Q: What is the target, and where does the binder sit?

A: It is a HIT family diadenosine tetraphosphate (Ap4A) hydrolase from Actinomycetes. A helical minibinder of 67 residues lies against a site formed mainly by a helix and several loops.

Q: The target sequence is: MALYTLLSVNVTGCLGCDLLAGRRELPGGVLHETTAWVVNHVVGPMNLGTLIVGPREHVVAMAELDDTAAAELGPLLRDAARVVETLCRPEQTYVCMWSHGRDARKHLHIAVQPVTAEVRARYGGLRSEQLQARMLADGDEPDVTEVERFCERARELFREITATPPGPVRRIKDDPGHDQPDTP

The starting binder is: GKLSEKELKELLKFFEELLKKDKDAFIDVIFEFMDEHPELGDQFVNFVLESPKASEVLKLFVYHRFH

Predicted starting complex, target first:
């Protein structure tokens, strides 16, 4: 526990580690936490409502996730997407991880991004790889006050979602109109 | 092959100037560099993230896109 925790928070120059260690300001604070994951609003020039889902430990790659982290991730990404869609009403929610190379200093992070018509029109249409690169290169960060206000609402919505789990999954076969027995 | 500290500083200056002047060219060139020279690319990304002289825009770009 203590040794790998110290290594996780001591990798300087990594945005994820700096935020976890408190070496960098996090407008809006932490939105949600699980055993293995932390959710916060993106720090950087991505549009308002873009969330970052990142591991508490300094994990470099998806294949390195332990069983707890792996099991938590699906429900967490679903819940993050629900928060984003409720608050931003986007045309599409992008869930993306971009990482390249094998450097052990990397820190896994997943973006959950509301793509609205305005964002898509400004940053190049449906090409998601160019959209984020253009947005990042453009350098326009959302207003800090708007980020803080968004984060207050997002945090409350995360609490509501996790306090009232989603209902049972409905099977398509349970629709009475789909079953046609062949009897003469 | 590794880049010297002088070479890393020169590369930083190059990408910072390109980012200011032509963002589409910046994107094309930095992606080509990362694709063609992955070990040098990783070295440069780490240099940018650790550099007090690198712009915030460049640091956030390489973190979110390559890190």
């Amino acid at each position: 526990m203590a040794l790998y925790t110290l290594l996780s928070v001591n990798v300087t120059g990594c945005l994820g580690c700096d935020l976890l260690a408190g070496r960098r300001e996090l407008p809006g604070g932490v939105l949600h936490e699980t055993t293995a994951w932390v959710v916060n609003h993106v720090v950087g020039p991505m549009n308002l409502g873009t969330l970052i889902v990142g591991p508490r430990e300094h994990v470099v790659a998806m294949a390195e996730l332990d069983d707890t982290a792996a099991a938590e991730l699906g429900p967490l990404l679903r819940d993050a997407a629900r928060v984003v869609e409720t608050l931003c009403r986007p045309e599409q929610t992008y869930v993306c991880m971009w990482s390249h190379g094998r450097d052990a200093r990397k820190h896994l992070h997943i973006a959950v991004q509301p793509v609205t018509a305005e964002v898509r029109a400004r940053y190049g249409g449906l090409r998601s790889e160019q959209l984020q690169a253009r947005m990042l290169a453009d350098g326009d960060e959302p207003d800090v006050t708007e980020v803080e206000r968004f984060c207050e609402r997002a945090r409350e919505l995360f609490r509501e979602i996790t306090a009232t789990p989603p209902g049972p999954v409905r099977r398509i076969k349970d629709d009475p109109g789909h079953d046609q027995p062949d009897t003469p | 092959g590794k880049l010297s500290e002088k070479e890393l500083k020169e590369l930083l200056k190059f990408f910072e100037e390109l980012l200011k002047k032509d963002k589409d060219a910046f994107i094309d060139v930095i992606f080509e560099f990362m694709d063609e020279h992955p070990e040098l690319g990783d070295q440069f990304v780490n240099f940018v993230l650790e550099s007090p002289k690198a712009s915030e825009v460049l640091k956030l770009f390489v973190y979110h896109r390559f890190h």

What kind of evidence do we have?

A: All structures and binding outcomes here are computed predictions, not measurements.

Q: Does F to H at binder position 61 reduce the hold on the target?

A: Yes, the predicted hold drops sharply. F61 rests against target A133, L136 and A137, while the mutant has no reliable bound model. This nonpolar patch probably suits polar histidine poorly.

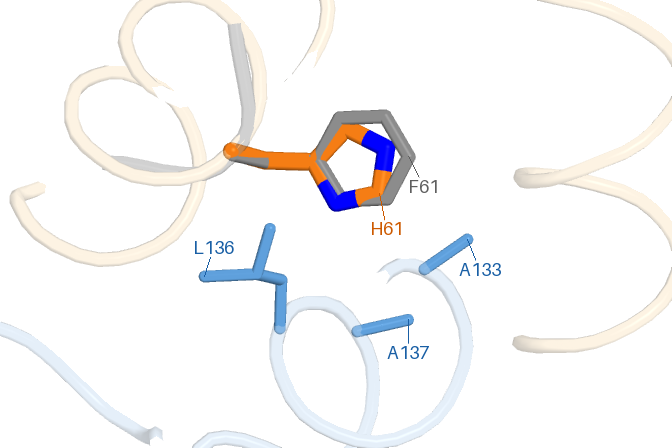
F to H at position 61 beside target A133, L136 and A137, with the old side chain gray, the new orange and target residues blue. Each close-up shows one of several predicted models, with close polar atoms joined by dashes; the text goes by what most predictions agree on, which may be fewer bonds.

Q: How would binding shift with L to D at position 60?

A: It is predicted to weaken greatly. L60 covers target G44 and P45, and the mutant cannot be placed with confidence. Burying a charge against that loop is probably costly.

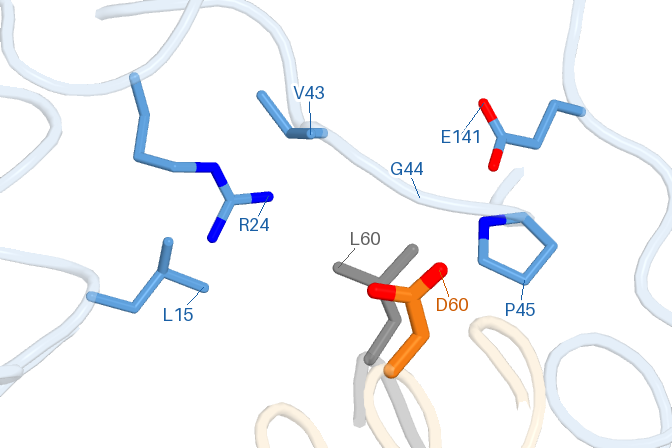
L to D at position 60, near target G44 and P45.

Q: Are K to M at position 23 and I to M at position 27 harmful or helpful together?

A: Harmful, by prediction. M23 keeps the lysine's contacts with target A137 and D138 and adds R134, while M27, like isoleucine, meets target A133, R134 and A137. The contacts do not explain the loss.

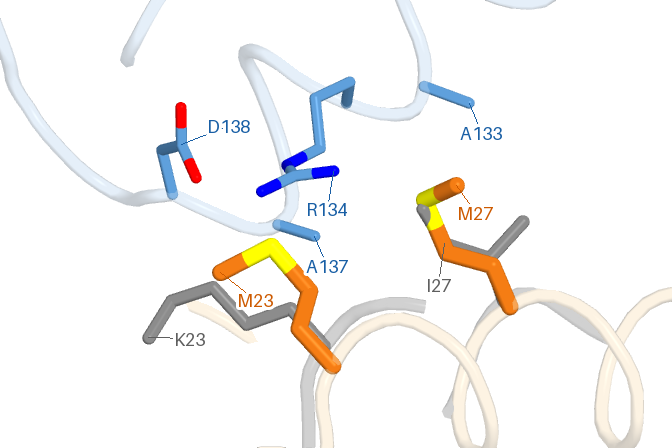
K to M at position 23 and I to M at position 27, with target A133, R134, A137 and D138.

Q: Should a design with K to E at position 23 and V to T at position 57 bind worse?

A: Yes, far worse in the prediction, so the start remains the working design. K23 touches target A137 and D138, and V57 touches target G139, but the mutant has no dependable placement. Repulsion from D138 is plausible, though either mutation could be responsible.

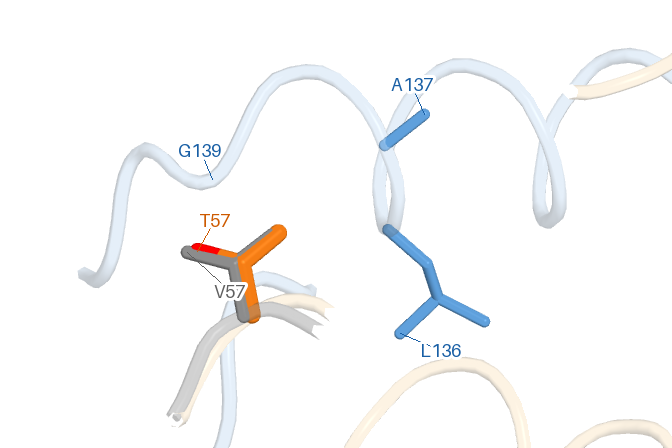
V to T at position 57, overlaid on the earlier design's pose, with target L136, A137 and G139.

Q: Does H to G at position 67 loosen the hold?

A: No, the predicted hold becomes firmer, and this becomes the working design. H67 lies against target C14, K106 and H107 and makes hydrogen bonds, whereas glycine only grazes the site. Binder H64 gains a hydrogen bond to target H109, so a smaller terminal residue may let its neighbours settle better.

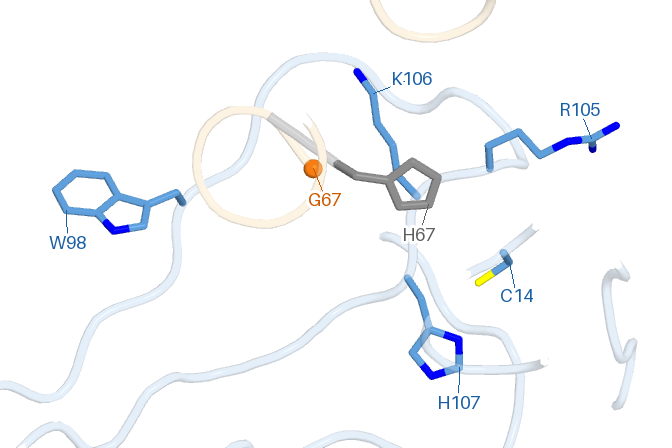
H to G at position 67, with target C14, K106 and H107.

Q: What happens with D to S at position 42 and F to V at position 61?

A: Binding is expected to weaken. Position 42 trades a salt bridge with target K106 for a hydrogen bond to the target's G101 backbone. Valine retains target L136 and A137 but no longer reaches A133. Either loss could matter.

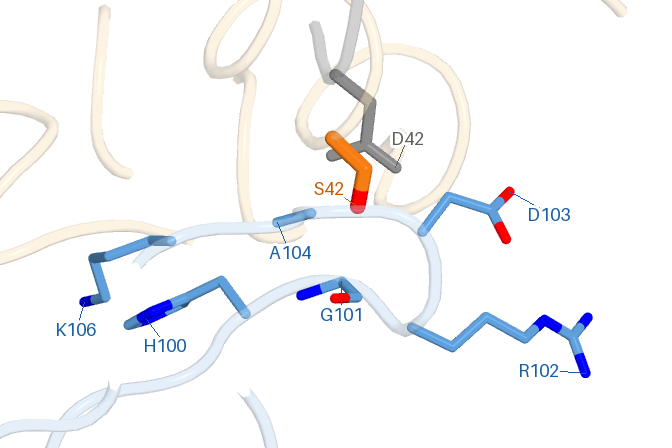
D to S at position 42, with target G101, D103 and K106.

Q: Do E to D at position 56 and R to Y at position 65 harm or help?

A: They do great harm to predicted binding. D56 keeps the salt bridge to target R24, and Y65 extends beyond target W98 to E129, A133 and L136. However, binder F66 loses its backbone hydrogen bond to target H100. The rigid ring may displace the helix end, but neither mutation is isolated.

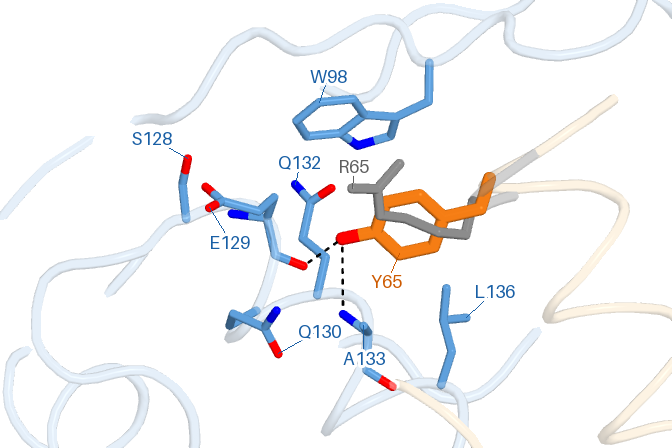
R to Y at position 65, with target W98, E129, A133 and L136.

Q: Should E to D at position 50 give worse binding than the working design?

A: No, the prediction is about the same, and E50 stays. Both acids form a salt bridge with target R105, whose flexible side chain probably accommodates either length.

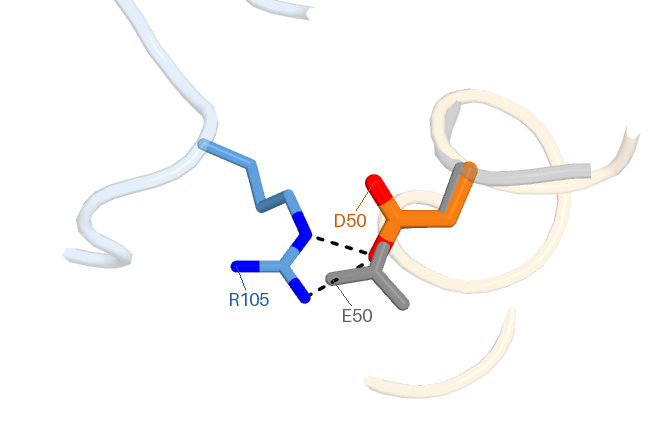
E to D at position 50, with target R105.

Q: Do L to Y at position 60 and H to Y at position 64 reduce the hold?

A: No, the modelled hold is firmer, and both carry forward. Y60 keeps target G44 and P45, adds L15 and V43, and hydrogen bonds to R24. Y64 gives up the hydrogen bond to target H109 but keeps the one to V43, and nestles among L15, V42, I52, H109 and L136. The larger rings probably fill this mostly nonpolar area better, although their shares cannot be separated.

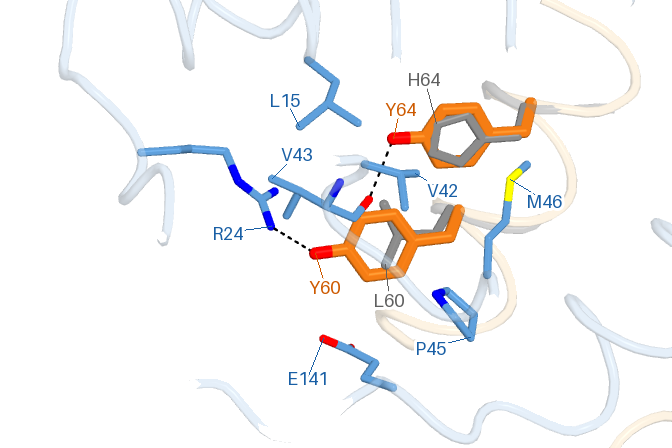
L to Y at position 60 and H to Y at position 64, with target L15, R24, V42 and V43.

Q: How would binding respond to E to K at position 56 and Y to K at position 60?

A: It is predicted to weaken greatly. Position 56 loses its salt bridge to target R24, and position 60 exchanges the ring's contacts for a salt bridge to target E141. The binder also shifts. Lost packing and positive charges near R24 may both contribute.

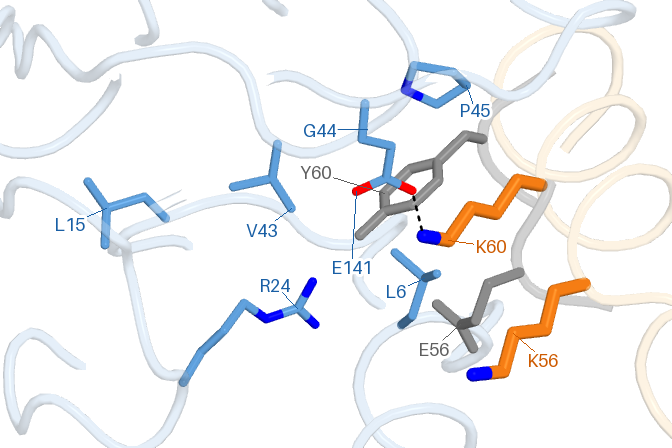
E to K at position 56 and Y to K at position 60, with target R24, P45 and E141.

Q: Is E to Q at position 56 harmful or helpful?

A: Neither, by prediction, and E56 stays. Glutamine only brushes target R24, which suggests that the glutamate's salt bridge contributes little.

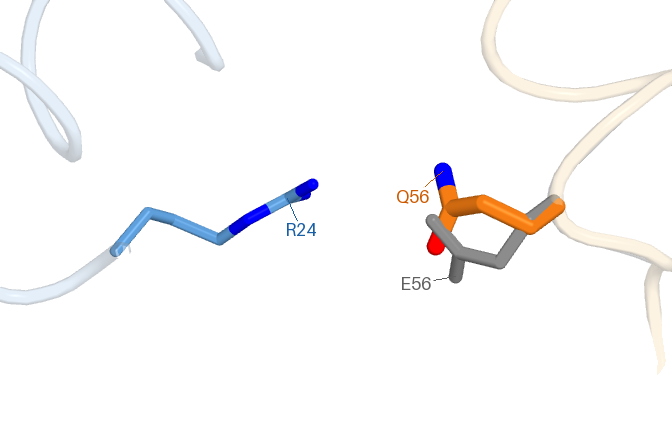
E to Q at position 56, with target R24.

Q: Should the design with L to T at position 19 bind worse?

A: Yes, it is predicted to fall behind the working design. Leucine reaches target A137, while threonine makes no lasting contact, and binder V57 loses target G139. A longer nonpolar side chain seems to support this edge of the interface.

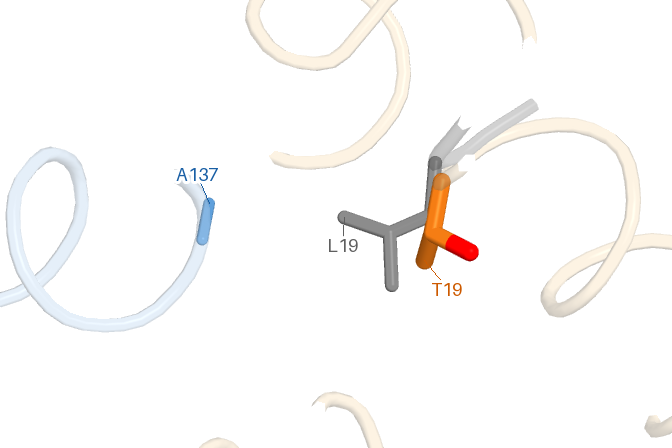
L to T at position 19, with target A137.

Q: Does R to M at position 65 weaken the hold?

A: No, the computed hold tightens, and M65 joins the working design. Arginine rests only on target W98, while methionine also meets E129, Q132, A133 and L136. Binder D24 gains a salt bridge to target R134. A flexible, uncharged chain probably fits here more easily than a charge or a rigid ring.

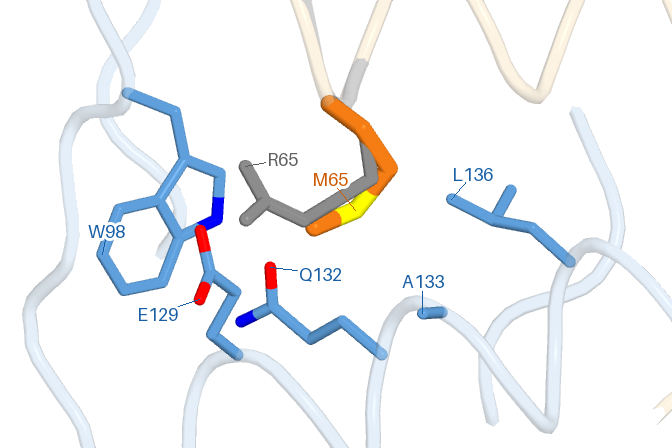
R to M at position 65, with target W98, E129, Q132, A133 and L136.

Q: How would binding change with K to F at position 23?

A: It is expected to weaken sharply. Phenylalanine keeps target A137 and D138 and adds R134, but binder D42 loses its salt bridge to target K106, and binder Y64 loses target M46. Lysine may better suit the neighbourhood of acidic D138, though the local contacts do not explain so large a drop.

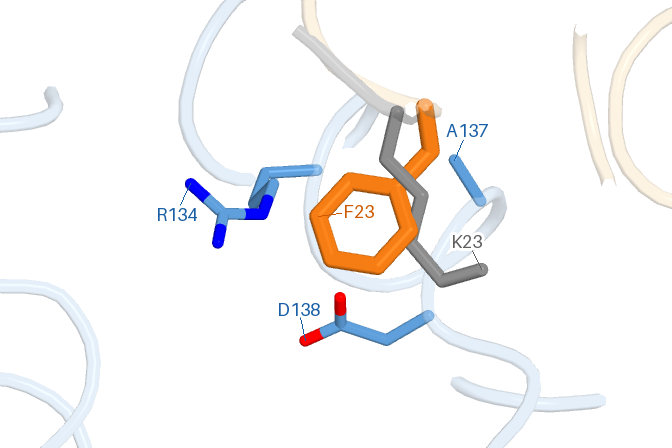
K to F at position 23, with target R134, A137 and D138.

Q: Does G to P at position 67 harm or help?

A: It harms predicted binding. Proline leans on target W98, which glycine only skims, while binder N46 and E50 lose packing against target D103 and R105, respectively. This terminus may need glycine's small size and flexibility.

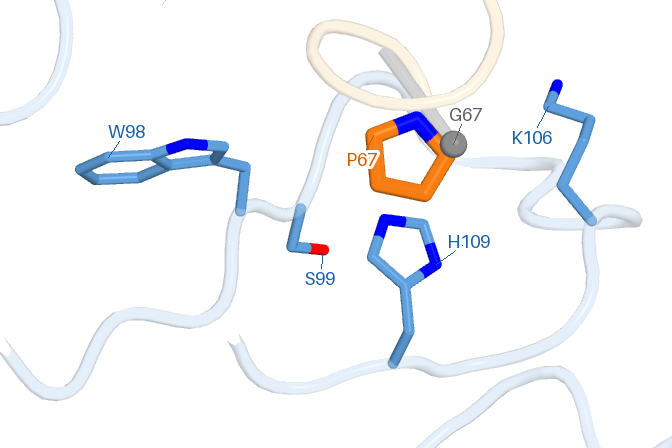
G to P at position 67, with target W98, S99, K106 and H109.

Q: Should Y to W at position 60 with F to L at position 66 bind worse?

A: Yes, worse than the working design, as modelled. Tryptophan keeps most of the tyrosine's packing but loses the hydrogen bond to target R24. L66 still touches target H100 but loses its backbone hydrogen bond to target K106. Either mutation could account for the decline.

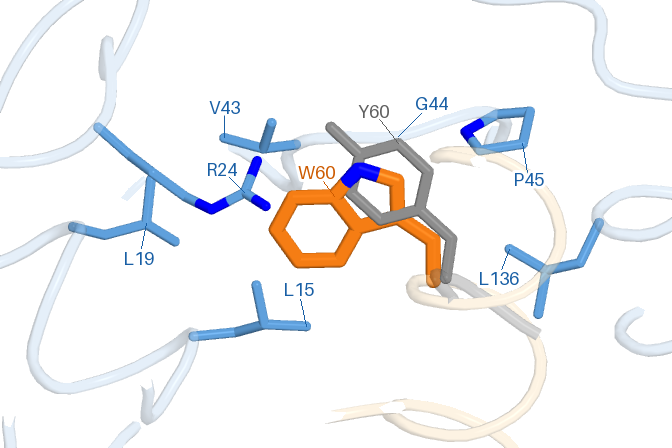
Y to W at position 60, with target L15, R24, V43 and P45.

Q: Does E to F at position 50 reduce the hold?

A: No, the predicted hold is essentially unaffected, and E50 stays. The salt bridge to target R105 disappears, but the ring lies against target G13 and R105, which may compensate.

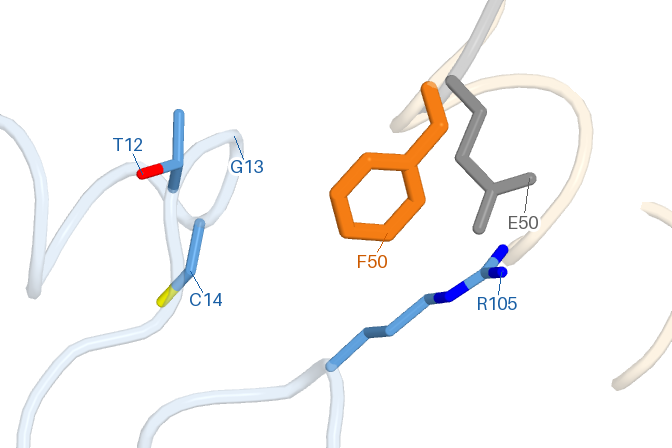
E to F at position 50, with target G13 and R105.

Q: Which design is best overall?

A: The one combining L to Y at position 60, H to Y at position 64, R to M at position 65 and H to G at position 67. It is predicted to bind far better than the start, with a confidently modelled interface.

Its sequence is: GKLSEKELKELLKFFEELLKKDKDAFIDVIFEFMDEHPELGDQFVNFVLESPKASEVLKYFVYYMFG

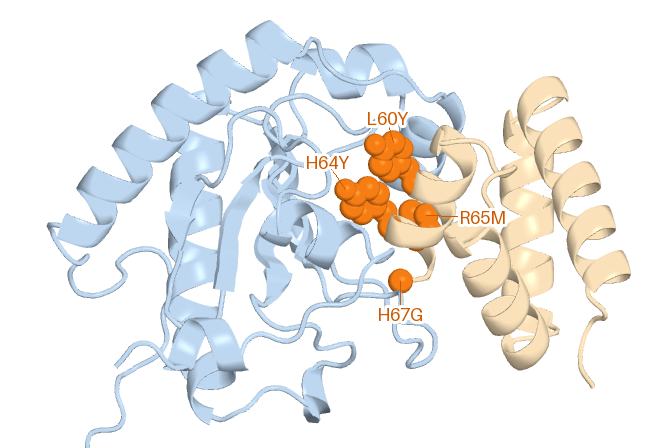
The final complex, with the target pale blue, the binder pale orange and side chains that differ from the start as orange spheres.

Q: What does this target want from a binder?

A: The predictions favor aromatic and nonpolar packing from the binder's last helix. F61 covers target A133, L136 and A137, the Y60 and Y64 pair fills the area around target L15 and V43 while making hydrogen bonds, and flexible M65 spans from target W98 to the target helix. Around that core they favor leucine at 19, lysine at 23 and glycine at 67. Binder D42 and F66 are reasonable to keep, although their replacements come only with other mutations. Position 50 accepts E, D or F, and position 56 accepts E or Q.

The predictions disfavor histidine at 61, charge at 60, threonine at 19, phenylalanine at 23 and proline at 67, and tyrosine at 65 is suspect. Extra contacts alone do not ensure better predicted binding, especially when others are lost elsewhere.